# Mutating a minibinder against phosphoribosylanthranilate isomerase

Our target was a protein from Candidatus Colwellbacteria annotated as phosphoribosylanthranilate isomerase, possibly just one domain of it. The site took in the target's N-terminus, neighbouring helices and loops, and a stretch of strands, and the binder was a helical protein of 66 residues.

Target sequence: MNNFQLFLEIARHLNKINITPILYGSLGLSIAIRTPLTINDVDILVPDEFIKEKWPELMEEVTSLDFELKDEKEHEFIRGAETIAFASYKTLEDVSFTTNDLQKTEEENVSFYTLSPEQCLAVYQYCLKDSYRQDTKKKTDSEKIILIENYLKKNNN

Starting binder: NKKSPAEKDRDIKIYIYMFQVWENLQMIAEILKAAGGKGLTEEDREKIRELMEQIVELMEKIEALQ

Here is the predicted structure of the unmutated complex.
């Protein structure tokens, strides 16, 4: 199954428990800038309560799909060669936008949000300035920023 | 430069379908690389057939939006 179909499988189950997930990370960026990228995992944002007091509910839903919890701190799960990771919607509040600012899409009766190139840029710029982020992650963030800036330059002329 | 919400949704969907075509082609290429010259197993052929069928369906979705 390709990475987008993996996302849809997860998102379909999340929709059943009234979660509209945000497609985040490299796959979300690839869509935003219309550019194929190497996708090693599928990153998904969910409401903060599912990272906190409703974490057992999210974990039960994901493990019912034969995923195993690999890293509780990073909310990372693995199923064979497939890796998914969850984070909170509150990640977007750090860059001053909410789900109301996101494009909502429906595909195969599954609803989800995507970010614009400008929204992705804001996210990666914030990550680059975060003092708790690893230096190796910051190098990758800088590369992503360059890709986004190049995309924006080409599409503003 | 202000696309309507409907036009933005259509553009996103077209790319999502094209990206899946790209991913499926890469998966087919990996199966072919792994086979090497030994020939495809029945499992390999069935997997390639599934990936190709998905590509056809994705191309039909793209065509329906244009």
């Amino acid at each position: 199954m390709n990475n987008f179909q993996l996302f849809l499988e997860i998102a379909r189950h999340l929709n059943k428990i009234n979660i509209t997930p945000i497609l985040y990370g490299s796959l979300g960026l690839s869509i935003a800038i219309r550019t194929p990228l190497t996708i090693n995992d599928v990153d998904i944002l969910v409401p903060d309560e599912f990272i906190k007091e409703k974490w057992p509910e999210l974990m039960e839903e994901v493990t019912s799909l034969d995923f195993e919890l690999k890293d509780e701190k990073e909310h990372e799960f693995i199923r064979g060669a497939e890796t998914i990771a969850f984070a909170s919607y509150k990640t977007l509040e750090d860059v001053s936008f909410t789900t109301n600012d996101l494009q909502k899409t429906e595909e195969e009766n599954v609803s989800f949000y995507t970010l614009s190139p400008e929204q992705c840029l804001a996210v990666y710029q914030y990550c680059l300035k975060d003092s708790y982020r690893q230096d190796t992650k910051k190098k990758t963030d800088s590369e992503k920023i360059i890709l986004i800036e190049n995309y924006l330059k080409k599409n503003n002329n | 430069n202000k696309k309507s919400p409907a036009e933005k949704d259509r553009d996103i969907k077209i790319y999502i379908y094209m990206f899946q075509v790209w991913e499926n082609l890469q998966m087919i290429a990996e199966i072919l690389k792994a086979a090497g010259g030994k020939g495809l197993t029945e499992e390999d052929r069935e997997k390639i057939r599934e990936l190709m069928e998905q590509i056809v369906e994705l191309m039909e979705k793209i065509e329906a939006l244009q």

The structures were all computed, and every effect on binding was judged from those models rather than measured. Each mutant was made from the running best and compared with it.

## E23Q

We began on the binder's first helix, where Glu23 hydrogen-bonded to the target's Asn3 and to the backbone of Asn3 and Phe4. E23Q was predicted to leave binding about as it was, and we kept the starting design. Glutamine lost the Phe4 bond but held both bonds to Asn3, so length and polarity probably mattered more than charge.

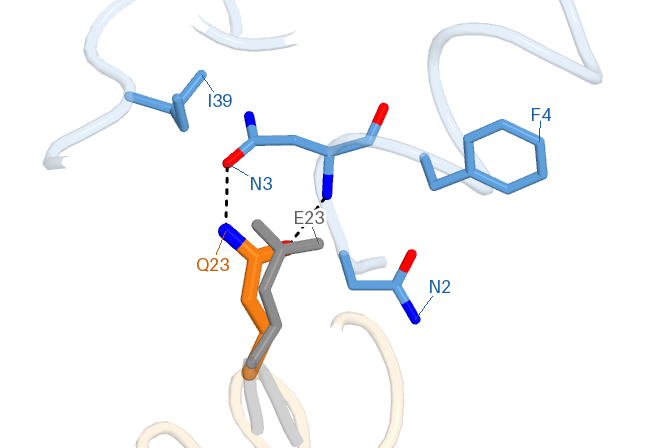
E23Q beside the target's Asn2, Asn3 and Phe4, with the old side chain gray, the new one orange and target residues blue. In every panel, a dashed line is a polar contact in that particular model; only those that persist from model to model count as bonds in the text.

## F19A

One turn back, the binder's Phe19 lay against the target's Leu27 and Pro36. On the matter of F19A, predicted binding was essentially unaffected, and the mutation was not kept. Alanine only grazed the target's Ile31, while the binder's Tyr15 traded its hydrogen bonds for one to the target's Arg34. The ring seemed dispensable in this setting.

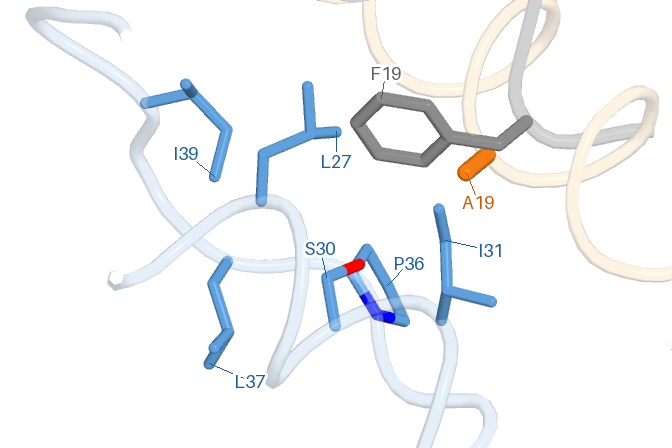
F19A with the target's Leu27, Ile31 and Pro36.

## Y15W + I16F + E23N

The binder's Tyr15 hydrogen-bonded to the target's Ser30 and Thr35 backbone, Ile16 nestled against the target's Phe4, Ile31 and Phe112, and Glu23 held Asn3. Y15W + I16F + E23N was likely a major setback. The model could not place this binder reliably. Two larger rings may have crowded the site, or asparagine may have been too short, but we could not separate these effects.

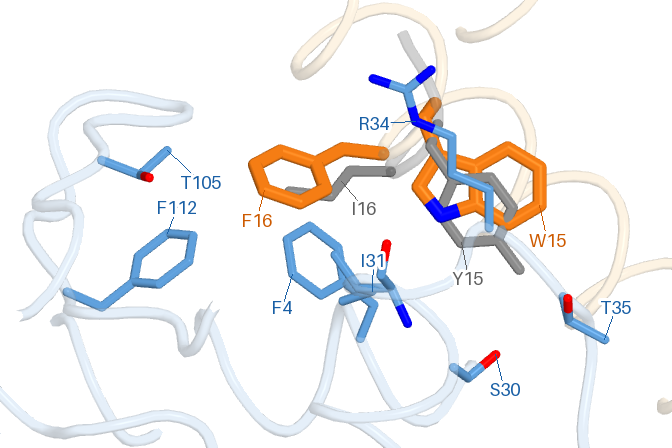
Y15W and I16F among the target's Phe4, Ser30, Ile31, Arg34 and Phe112.

## D9W

Early in the first helix, Asp9 just brushed the target's Gln103, Lys104 and Thr105. All told, the D9W mutant was predicted to bind more weakly. Tryptophan settled against the target's Thr105 and Phe112, but the binder's Ile12 lost Gln103, and its Lys13 lost a hydrogen bond to the Glu106 backbone. The bulky ring may have displaced its neighbours.

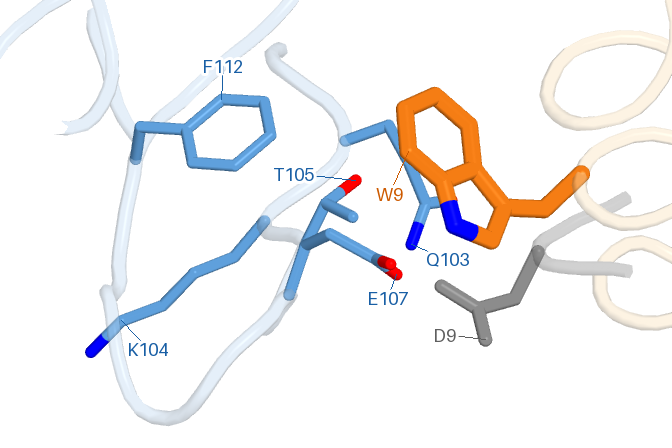
D9W near the target's Gln103, Thr105 and Phe112.

## K13L + Q20E + L32I

The binder's Lys13 touched the target's Thr105 and bonded to the Glu106 backbone. Gln20 sat against the target's Asn2 and Phe4 and hydrogen-bonded to Gln5, while Leu32 had no lasting contact. The computed verdict on K13L + Q20E + L32I was strongly destabilizing for binding.

Leu13 met only the target's Glu107, Glu20 bonded to Asn2 and Gln5, and Ile32 stayed clear. Losing a positive charge beside acidic residues, or partly burying a negative one against Phe4, could each have been costly.

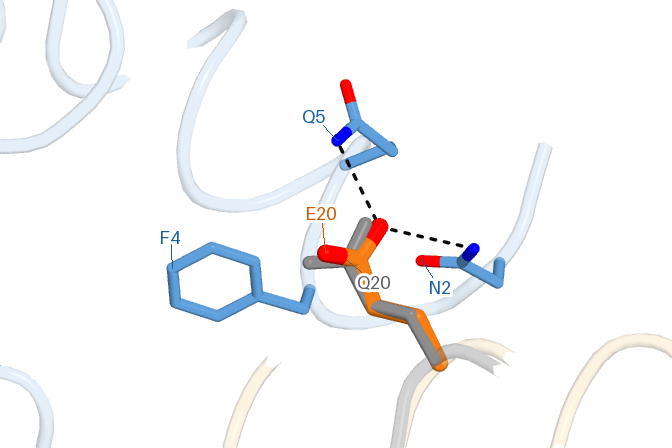
Q20E with the target's Asn2, Phe4 and Gln5.

## E23I

We returned to the binder's Glu23 and its hydrogen bonds with the target's Asn3 and Phe4. E23I was predicted to weaken binding greatly. Isoleucine touched only the target's Asn2, and the binder's Asn24 lost its bond to that residue. Since glutamine had been tolerated, the likely problem was a side chain unable to hydrogen-bond at the start of the target's helix.

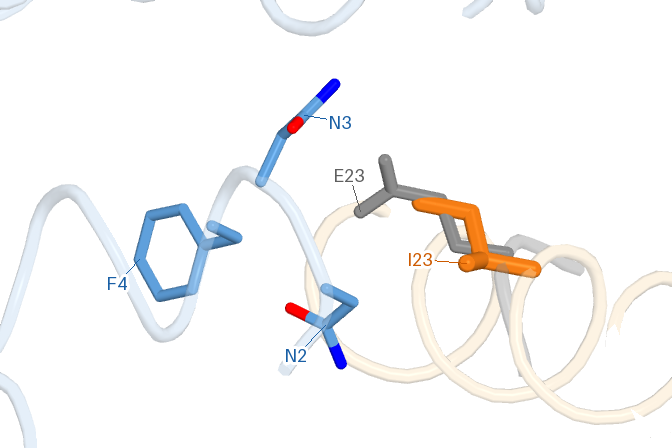
E23I facing the target's Asn2, Asn3 and Phe4.

## K8N + I12S + Q20F

The binder's Lys8 skimmed the target's Gln103, Ile12 rested on it, and Gln20 bonded to Gln5. With K8N + I12S + Q20F, predicted binding suffered badly, and no dependable arrangement emerged. Serine offered less nonpolar surface, and phenylalanine put bulk where a hydrogen-bonding amide had been. Either might have contributed.

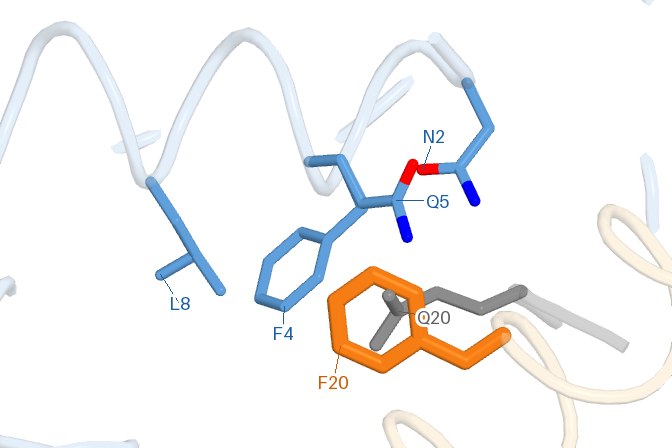
Q20F with the target's Asn2, Phe4, Gln5 and Leu8.

## K8E + I12A + K61Y

This mutant again changed Lys8 and Ile12, both near the target's Gln103, along with Lys61, which formed salt bridges from the binder's second helix to the target's Glu107 and Glu108. K8E + I12A + K61Y was likely a setback. Glu8 gained a salt bridge to the target's Arg34, but Ala12 made little contact and Tyr61 none that lasted. The losses apparently outweighed the new ion pair.

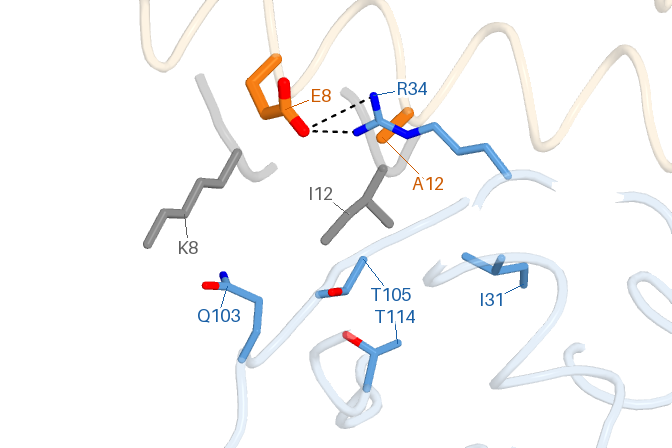
I12A and K8E near the target's Arg34 and Gln103.

## D9E + Q20L + K47N

The binder's Asp9 lay at the fringe of the target's Thr105, Gln20 bonded to Gln5, and Lys47 on the second helix grazed Met1. Overall, D9E + Q20L + K47N was predicted to bind far more weakly. Its placement was too uncertain to read contacts. Every mutant replacing Gln20 had fared badly, which suggested a need for its neutral amide, although each carried other mutations.

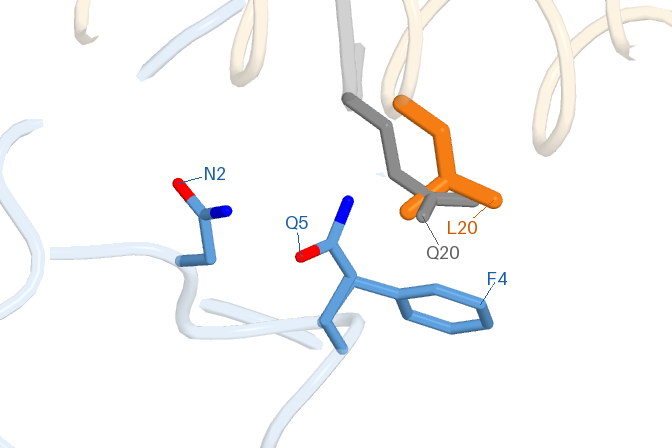
Q20L beside the target's Asn2, Phe4 and Gln5.

## K61H

Here the binder's Lys61, partner of the target's Glu107 and Glu108, was changed alone. The computed verdict on K61H was destabilizing for binding. Histidine made no steady contact. Being shorter and mostly uncharged, it probably could not stand in for lysine at this acidic patch.

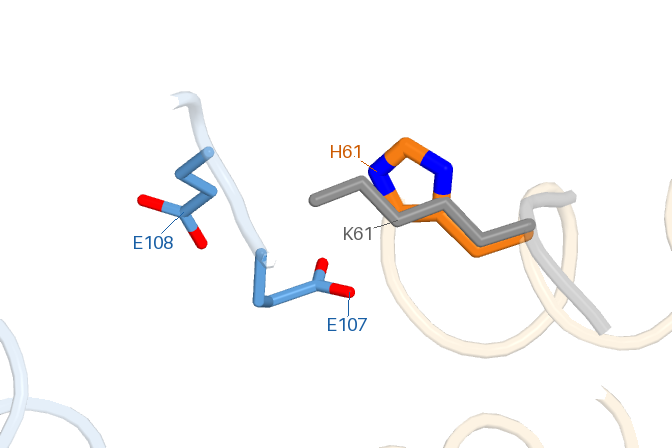
K61H opposite the target's Glu107 and Glu108.

## M27I

Farther along the first helix, Met27 leaned on the target's Met1 and Asn2. M27I was predicted to leave binding roughly unchanged, so we did not adopt it. Isoleucine kept Asn2 and gave up Met1, suggesting that contact with the very end of the target added little.

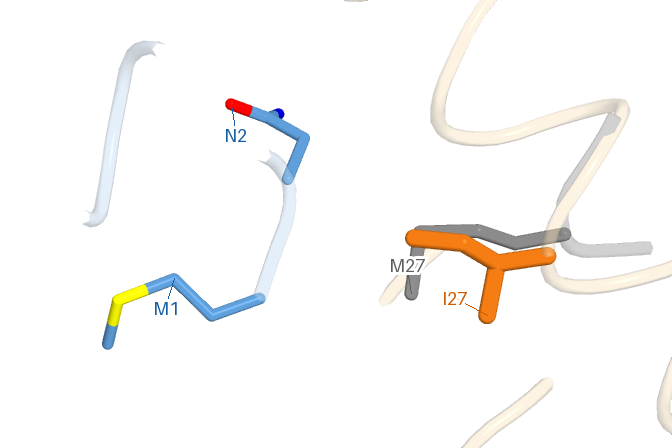
M27I with the target's Met1 and Asn2.

## P5I + K8E + I12F

The binder's Pro5 and Lys8 lightly touched the target's Gln103, and Ile12 packed against it. As for P5I + K8E + I12F, predicted binding hardly moved, and the starting design remained the running best.

Ile5 made no lasting contact, Glu8 again paired with the target's Arg34, and Phe12 reached Ile31, Thr105 and Phe112. The binder's Lys13 took over the Glu107 salt bridge from Lys61. The new contacts may simply have replaced old ones of similar worth.

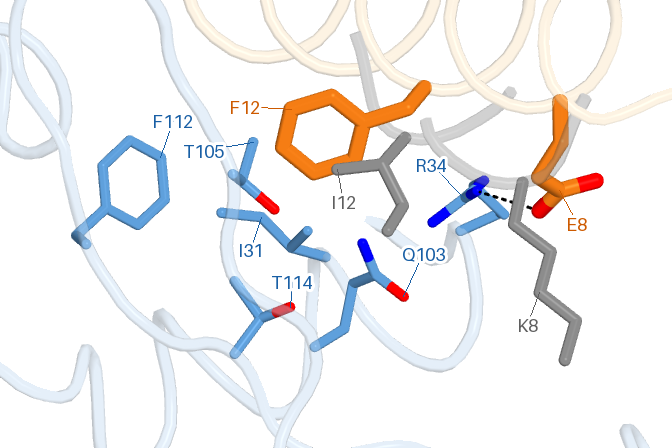
I12F and K8E among the target's Ile31, Arg34, Thr105 and Phe112.

## Q54L

On the binder's second helix, Gln54 made only glancing contact with the target's Asn2. Q54L was likely an improvement, and it became the running best. Leucine packed against the target's Gln5, perhaps covering the nonpolar part of that side chain. Leucine also favors helices, which may have helped.

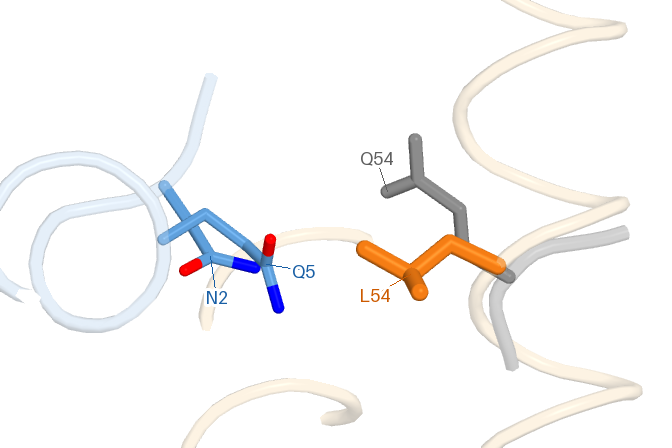
Q54L near the target's Asn2 and Gln5.

## K61A

With Leu54 in place, the binder's Lys61 still paired with the target's Glu107 and Glu108. In the end, the K61A mutant was predicted to bind more weakly. Alanine reached neither glutamate, and the other contacts held. As with histidine and tyrosine, the missing positive charge was the likely cost.

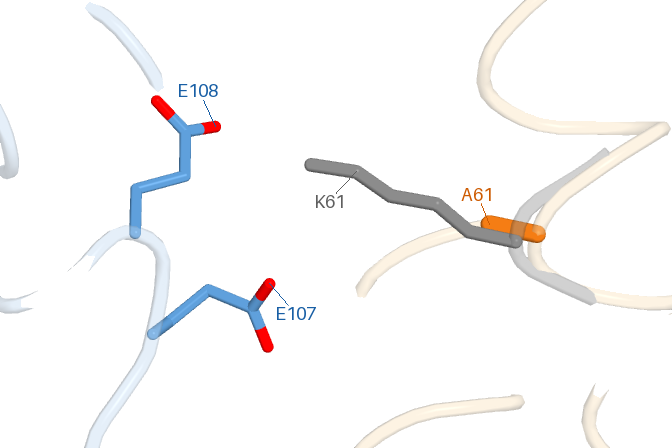
K61A across from the target's Glu107 and Glu108.

## Y15G + M18E + N24Y

The binder's Tyr15 lay against the target's Ser30, Ile31 and Arg34, with hydrogen bonds to Ser30 and the Thr35 backbone. Met18 had no steady partner, and Asn24 bonded to the target's Asn2. The computed verdict on Y15G + M18E + N24Y was strongly stabilizing for binding, and all three were carried forward with Leu54.

Gly15 kept only faint contact, Glu18 formed a salt bridge with the target's Arg34, and Tyr24 both bonded to and packed against Asn2. The binder's Lys13 gained a salt bridge to Glu107, while Leu54 lost Gln5 and Lys61 lost Glu108. Removing the ring at 15 may have let the helix reseat, but no single mutation could be credited.

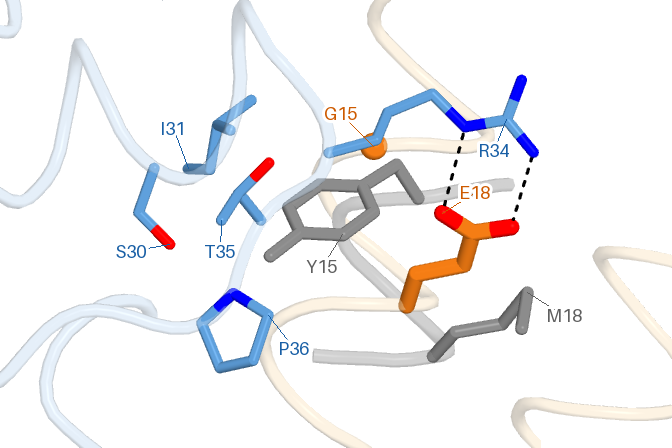
Y15G and M18E with the target's Ser30, Ile31, Arg34 and Thr35.

## Y24R

The binder's new Tyr24 lay against the target's Asn2 and hydrogen-bonded to it. Y24R was predicted to weaken binding. Arginine scarcely reached Asn2, and the binder's Gln20 lost its own hold on that residue. The ring may have steadied this polar cluster in a way that a flexible, charged chain could not.

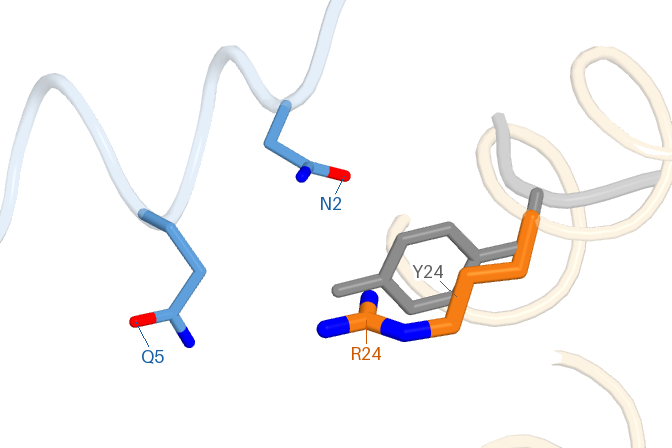
Y24R beside the target's Asn2 and Gln5.

## What the target wanted

The best design overall carried Y15G + M18E + N24Y + Q54L. Its interface was modelled with confidence, and it was predicted to bind far better than the start.

Final binder: NKKSPAEKDRDIKIGIYEFQVWEYLQMIAEILKAAGGKGLTEEDREKIRELMELIVELMEKIEALQ

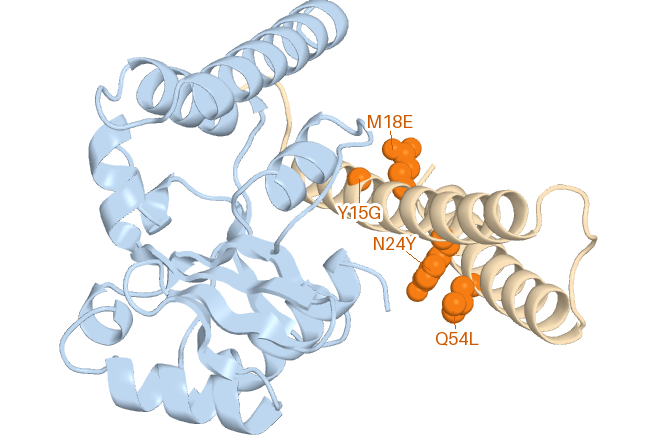
The final complex, with the target pale blue, the binder pale orange and the mutated side chains as orange spheres.

The binder's first helix carried the interface. At its center, Ile16 and Phe19 covered the target's nonpolar Phe4 and Ile31, with Trp22 against Pro36, although the ring at 19 had been dispensable in the starting design.

Toward the target's N-terminus, the predictions favored hydrogen-bonding side chains: glutamate or glutamine at binder position 23, tyrosine over arginine at 24, and probably glutamine at 20. On the flanks they favored complementary groups, with the binder's Glu18 facing the target's Arg34, and its Lys13 and Tyr17 facing Glu107. Glycine at 15 belonged to the best combination but was never tested alone.

On the second helix, the predictions favored leucine at 54 and lysine at 61, though neither kept a steady contact in the final model. They argued against tryptophan at 9, removing the charge at 61, and nonpolar replacements for the hydrogen-bonding residues at 23 and, less certainly, 20.